The target is the Rap1a immunity protein domain-containing protein from Pseudomonas.

Target sequence: MKPKILLAFVLVACCWGESAMAKGSQLLQQCQETLLIFDGGTSKHPADAARCLGTINGTVDGLDIANSFYSDQVKKDLPPVICWPDEAVTKDQSVRIIVKYLREHPEKLHMGNSLLITLALVSAFPCGKG

Starting nanobody, numbered sequentially along the chain: QVQLVESGGGMVQPGGSLRLSCAASGFISRATDASWVRRAPGKGPEWVSYINWDGSKIIYADSVKGRFTISRDNAKNTLYLQMNSLKPEDTALYYCARIRRRLYSVTTYWGQGTQVTVSS

Folding the sequences together gives this model.
């Protein structure tokens, strides 16, 4: 009784580590579902495809809001984090940028989703030459 | 809501000077790029000058280089255009524009314009 119950509890705890399941590897899986749809196919996991887009939007919105709040607080225009190009980036392009970055950086897939999205977009659309 | 209000236009003789201002209000980020655009009678819009969010990149149309100076005061959320050595060809309705670039959109906000008339 005790050994089997303890073993089942330990196995569940070990297999469901929040940081390992909620990080870059999960983001990559979700955004690959999004690309299946963009490439004209169907996704068996449409909620994951939607979560990819939602996480990208939420991350960028958070960066924009934080920049505005701190700029107002210090009475100084702070640099934007991402410098968008003259023409609007499409959803298709944004997801391809994220997937490319994640595929090229397997050593970072343990890191948080919003951090990886930020790194990918800053790499693709940097501000200045400094 | 975003509002851009230009001022400082008027009538001036050739060789004279004017300083245009554009005050912005609303929740537009002060870290936006900005431009002056003019429209002469019977003509389409002509880009005049550009300044990025912190003033580190400034570009002028060839027709105004050396005569016009764009600047901004982000604490007052105001864009300026100093126009010197004015010519009759500079007669136009001058608009300021703020360019907000976001993840999936680029929005240009326009003022209503201020008239500049250069004539003897």
């Amino acid at each position: 009784m005790k050994p089997k119950i303890l073993l089942a509890f330990v196995l569940v705890a070990c297999c469901w580590g929040e940081s390992a399941m909620a990080k870059g590897s999960q983001l990559l899986q979700q955004c690959q579902e999004t690309l299946l749809i963009f490439d004209g196919g169907t996704s068996k996991h449409p909620a994951d495809a939607a979560r990819c887009l939602g996480t990208i939007n939420g991350t960028v919105d958070g960066l924009d809001i934080a920049n505005s709040f701190y700029s107002d607080q210090v009475k100084k225009d702070l640099p934007p984090v991402i410098c968008w190009p003259d023409e609007a980036v499409t959803k298709d392009q944004s997801v391809r940028i994220i997937v490319k970055y994640l595929r090229e950086h397997p050593e970072k897939l343990h890191m948080g989703n919003s951090l990886l999205i930020t790194l990918a977009l800053v790499s693709a659309f940097p501000c200045g030459k400094g | 809501q975003v509002q851009l209000v230009e001022s400082g236009g008027g009538m001036v003789q050739p060789g004279g000077s004017l300083r245009l201002s554009c005050a912005a209000s609303g929740f537009i980020s002060r870290a936006t790029d900005a431009s002056w655009v003019r429209r002469a009678p019977g003509k389409g819009p002509e880009w005049v000058s550009y300044i990025n969010w912190d003033g580190s990149k400034i570009i002028y149309a060839d027709s105004v280089k050396g005569r016009f100076t764009i600047s901004r005061d982000n604490a007052k959320n105001t864009l300026y255009l100093q126009m010197n050595s004015l010519k009759p060809e500079d007669t136009a309705l001058y608009y300021c524009a703020r360019i907000r670039r976001r993840l999936y959109s680029v929005t240009t906000y326009w003022g209503q314009g201020t008239q500049v008339t250069v004539s003897s």

All structures and binding outcomes described here are computed predictions, not measurements.

For binding to the target, W53Y is predicted to be inconsequential. In the starting design, which is the first reference, this CDR1-flanking tryptophan of CDR2 rests against target loop residues L78, P79 and P80. Tyrosine meets P80 and C83, suggesting that a smaller aromatic ring can also serve this nonpolar patch. The reference keeps tryptophan.

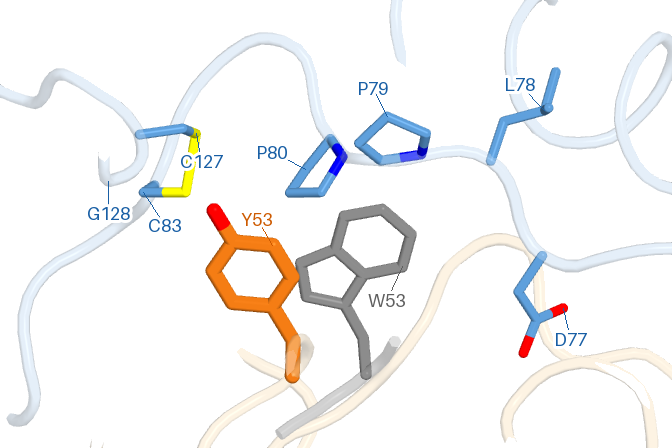
W53Y beside target L78, P79, P80 and C83, with the old side chain gray, the new one orange and target residues blue. Each close-up shows one of several predicted models, with close polar atoms joined by dashes; only those that persist from model to model count as bonds in the text.

Within the binder, the R101Y change decreases predicted affinity. The CDR3 arginine lies against target W84 and forms a salt bridge with D86. Tyrosine touches W84, P85 and D86 but has no charge, and the wider contact apparently cannot replace the ion pair.

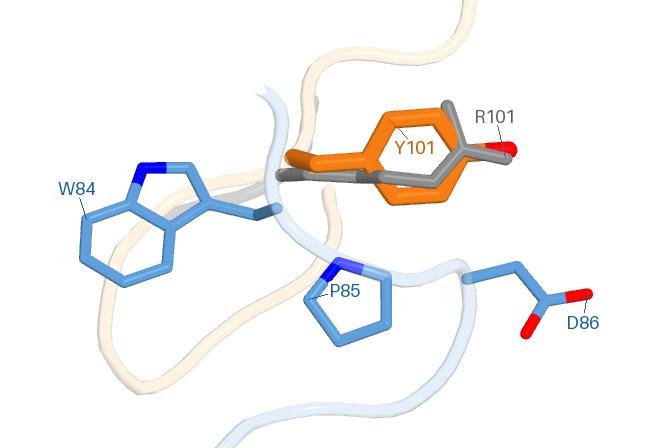
R101Y beside target W84, P85 and D86.

The R101N candidate, set against the reference, is modelled as a weaker binder. Asparagine stays against target W84 and hydrogen-bonds to its backbone and to D86, but the salt bridge is again absent. Two quite different neutral replacements thus point to the value of a positive charge here.

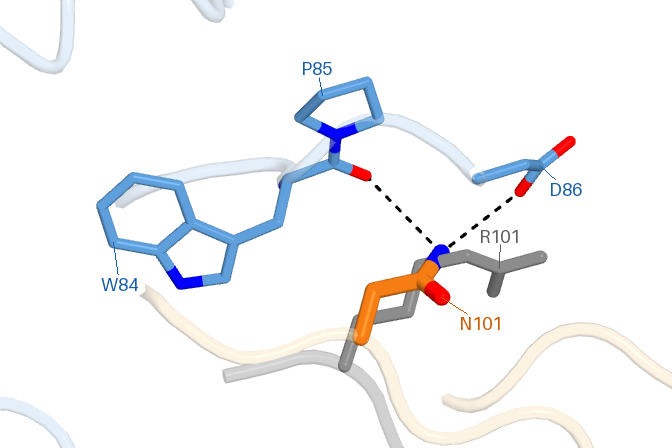
R101N with target W84, P85 and D86.

V106H pushes predicted binding upward. Valine at this CDR3 position contacts only target A88. Histidine keeps that contact and adds hydrogen bonds to the backbone of target P85 and D86, which a hydrocarbon side chain cannot make. Elsewhere, binder G26 gains a backbone hydrogen bond to target D72, and binder R30 a salt bridge to target D64. This candidate becomes the reference.

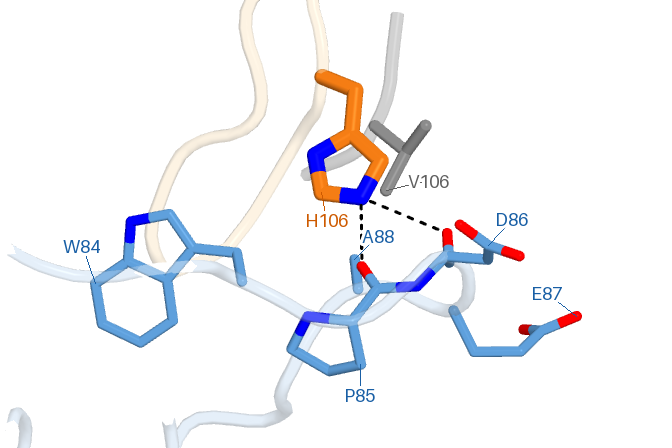
V106H beside target P85, D86 and A88.

Carrying R100Q, the binder is greatly impaired in computed binding. The CDR3 arginine forms a salt bridge with target D64 and hydrogen-bonds to its backbone and to S68, one helical turn away. Glutamine, shorter and neutral, makes no lasting contact, and some distant contacts also disappear, as though an anchor has been released.

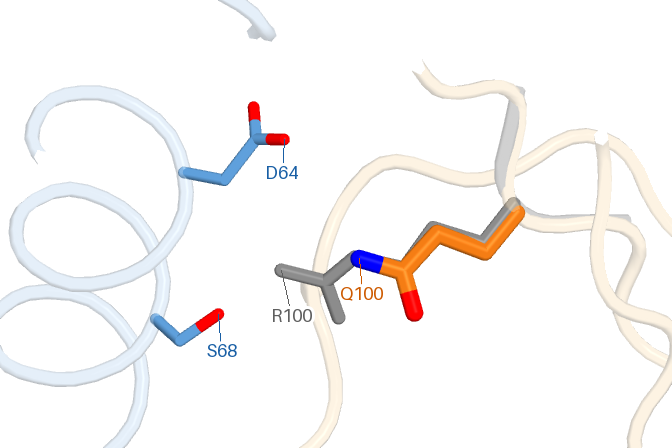
R100Q beside target D64 and S68.

Once G26A is made, the modelled interaction is undermined. The backbone hydrogen bond from this CDR1 position to target D72 disappears, and binder framework residue N77 loses its hold on target K75 and K76. Glycine may allow a backbone shape that alanine disfavors.

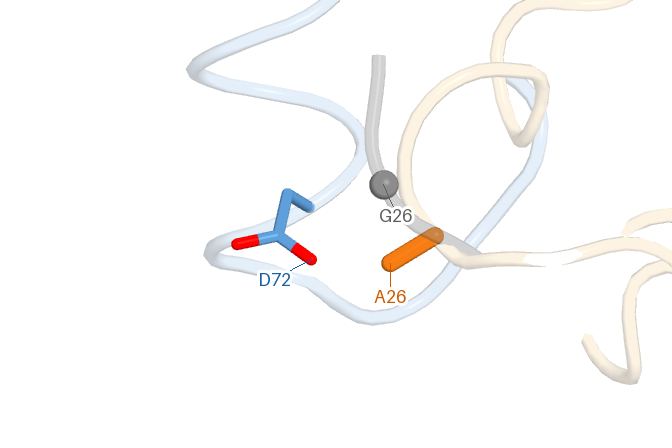
G26A near target D72.

For binding to the target, A31I is predicted to be harmful. The CDR1 alanine sits against target D77 and shares a main-chain hydrogen bond with L78. Isoleucine exchanges both for contact with target P80, while binder R30 loses its salt bridge to target D64. The branched side chain probably holds the two backbones apart.

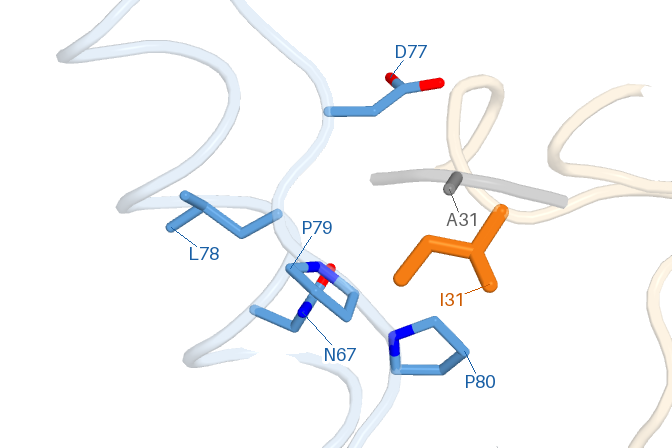
A31I beside target D77, L78 and P80.

The L103F change sharply decreases the binder's expected affinity. The CDR3 leucine nestles against target V60 and W84, with its backbone hydrogen-bonded to that of V89. With phenylalanine, the binder cannot be placed reliably on the target. The rigid ring may be too large for the site, though there are no new contacts to confirm this.

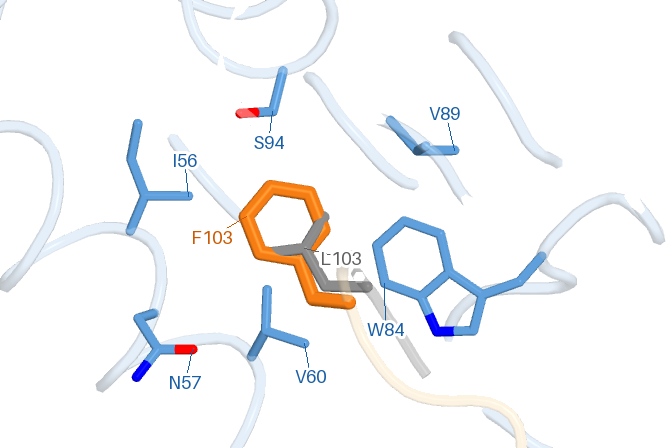
L103F with target V60, W84 and V89.

The A31F/H106V candidate, set against the reference, is a weaker binder in the model. Like isoleucine, F31 reaches target P80 at the expense of D77 and the L78 backbone bond. V106 gives up the hydrogen bonds to target P85 and D86. Either loss could matter, and this candidate does not separate them.

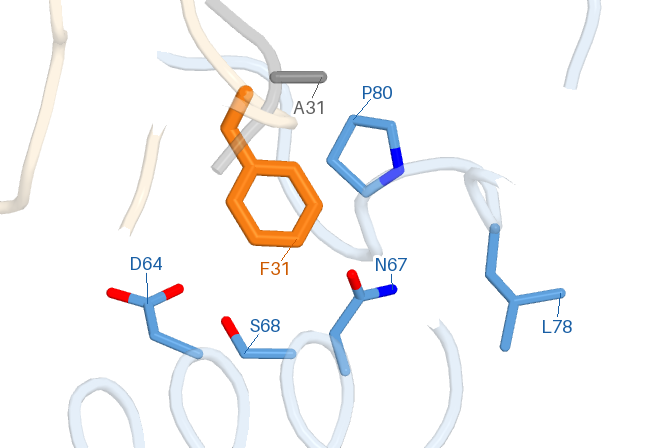
A31F near target N67, L78 and P80, with the old binder laid onto the new pose.

L103M moves predicted binding essentially nowhere. Methionine preserves the contacts with target V60 and W84 and the backbone bond to V89, and also leans against V89 and S94, while binder N77 and R100 lose some contact. A flexible nonpolar chain seems to fit where phenylalanine does not. Leucine stays in the reference.

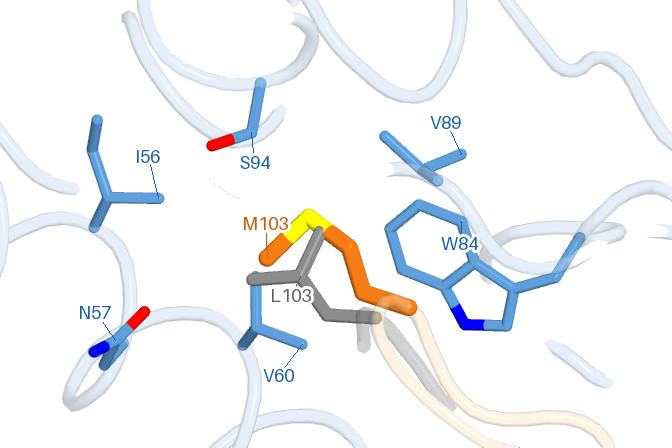
L103M among target V60, W84, V89 and S94.

Carrying S29T/R101K, the binder is improved in predicted binding. In CDR1, serine lies against target S71 and D72, whereas threonine only grazes the surface. Lysine retains the salt bridge to target D86 and the contact with W84, and adds P85. Binder G26 and N77 lose hydrogen bonds, so the contacts do not clearly explain the gain, and neither mutation can be credited alone. Both pass into the new reference.

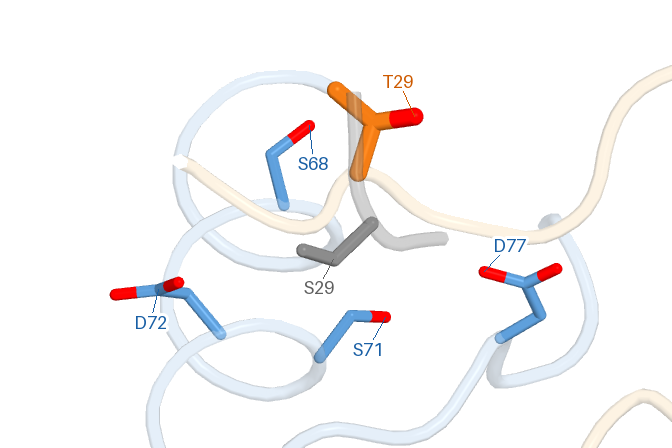
S29T near target S68, S71, D72 and D77.

Once W53F/R98A is made, the computed interaction is severely undermined. Tryptophan now spans target P79, P80, C83 and C127, of which phenylalanine keeps only P80 and C83. In CDR3, alanine removes the salt bridge from R98 to target D77. Binder F27 and A31 also lose contacts, and the damage cannot be assigned to either mutation alone.

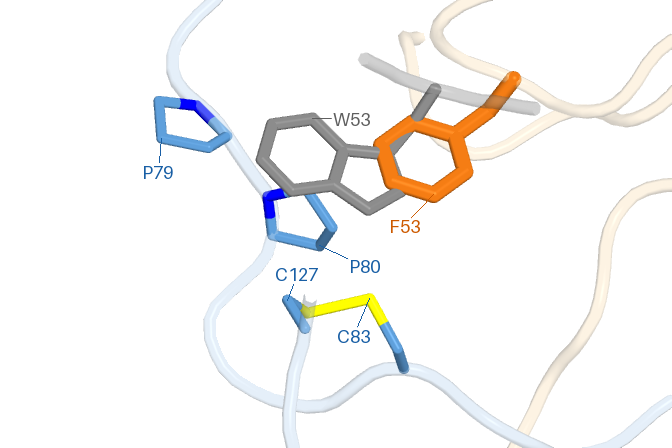
W53F beside target P79, P80, C83 and C127.

For binding to the target, S105F is expected to make little difference. Serine and phenylalanine both merely brush target A88, so this CDR3 position appears to offer the ring little surface to bury itself against. The reference is unchanged.

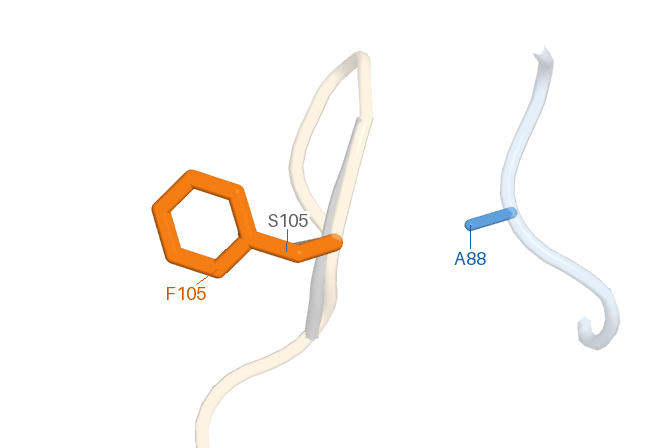
S105F near target A88.

Within the binder, the H106V reversion decreases predicted affinity. Valine still touches target A88, but the backbone hydrogen bonds to P85 and D86 vanish, as does the salt bridge between binder R100 and target D64. This mirrors the earlier gain and supports a role for histidine's polar ring.

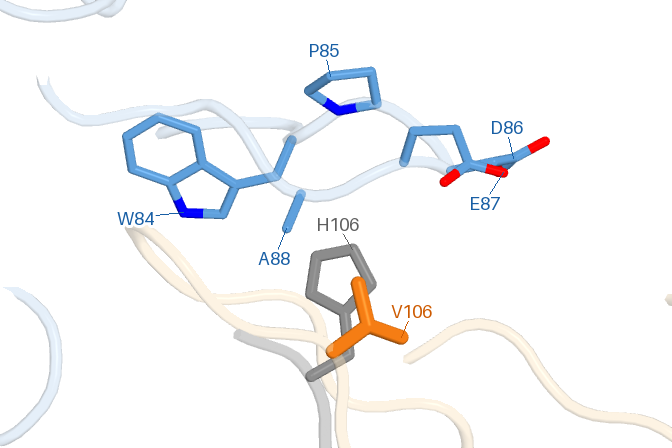
H106V beside target P85, D86 and A88.

The K101N/H106V candidate is predicted to be a far weaker binder than the reference. It removes both the charge that pairs with target D86 and the ring that bonds to the P85 and D86 backbone, and no dependable bound arrangement emerges. The drop exceeds that of H106V alone, suggesting that lysine also helps secure this target loop.

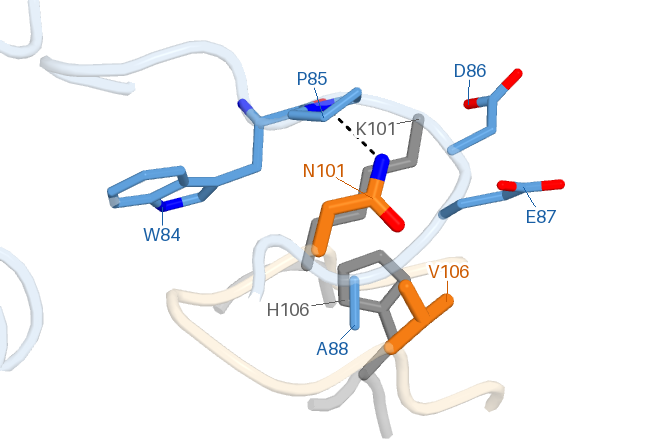
K101N/H106V with target residues W84 through A88.

R100Y pushes modelled binding upward. Arginine offers a salt bridge to target D64 and a hydrogen bond to S68; tyrosine hydrogen-bonds to both and also lies against D64. Taken with the glutamine result, this suggests that reaching both helix residues matters more than charge. The candidate becomes the reference.

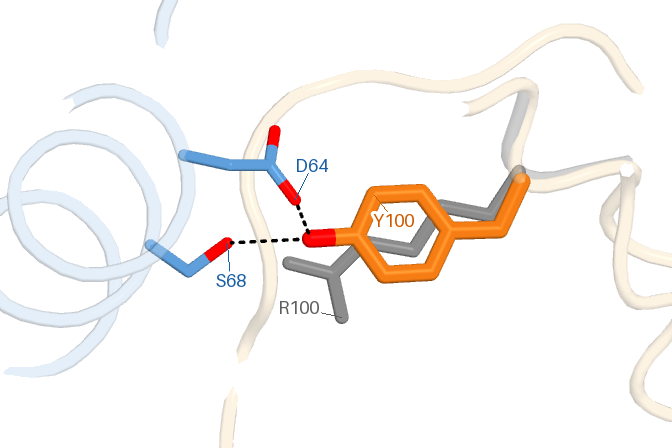
R100Y beside target D64 and S68.

Carrying Y100Q, the binder is impaired in predicted binding. Glutamine again fails to engage target D64 and S68, and binder F27 and I28 lose contacts around target S71 and D72. It can form hydrogen bonds in principle, but probably lacks the reach to do so here.

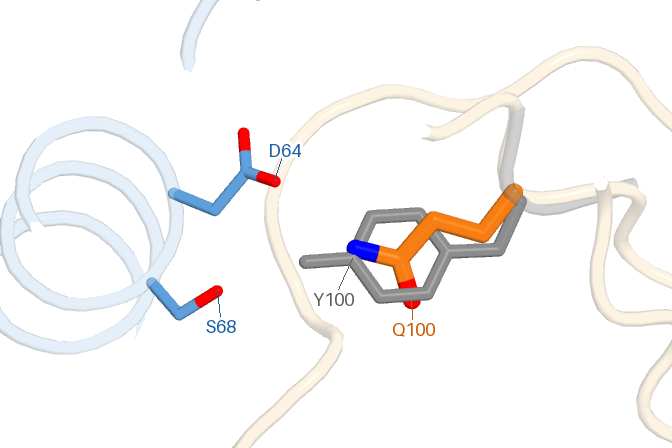
Y100Q with target D64 and S68.

Once W53L is made, the predicted interaction is undermined. Of the target patch formed by P79, P80, C83 and C127, leucine touches only P80. Hydrophobicity alone seems insufficient where a broad aromatic face can lie across prolines and cysteines.

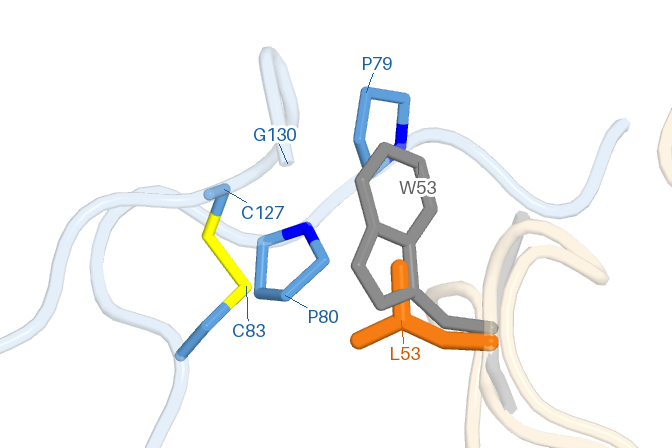
W53L beside target P79, P80, C83 and C127.

The best design overall carries S29T/R100Y/R101K/V106H. It is predicted to bind far better than the starting nanobody, and its interface is modelled with confidence.

Final sequence: QVQLVESGGGMVQPGGSLRLSCAASGFITRATDASWVRRAPGKGPEWVSYINWDGSKIIYADSVKGRFTISRDNAKNTLYLQMNSLKPEDTALYYCARIYKRLYSHTTYWGQGTQVTVSS

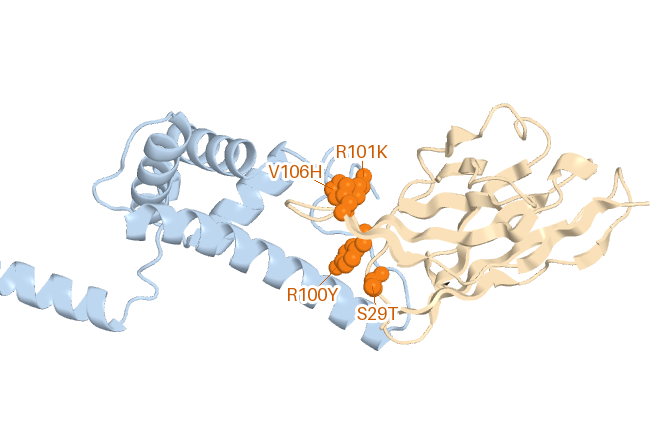
The final complex, with the target pale blue, the binder pale orange and side chains that differ from the start as orange spheres.

The predictions favor a binder whose CDR3 grips both the target helix bearing D64 and S68 and the target loop from W84 to A88. Binder position 100 calls for a long hydrogen-bonding side chain, with tyrosine ahead of arginine. Position 101 favors a positive charge for target D86, and position 106 a histidine that bonds to the loop backbone. At 103, leucine or methionine suits the nonpolar surface of target V60 and W84.

Outside CDR3, the predictions favor a broad aromatic residue at binder position 53, where tryptophan is retained and tyrosine is comparable in the starting design, along with a small alanine at 31 and glycine at 26. The final model also uses binder F27 and I28 against target D72, binder R30 and R98 in salt bridges with target D64 and D77 respectively, and binder Y104 against target T90, K91 and S94, though none of these is tested alone. The changes to avoid are glutamine at 100, neutral residues at 101, phenylalanine at 103, valine at 106, leucine at 53 and added bulk at 26 or 31, where the binder's backbone approaches the target closely.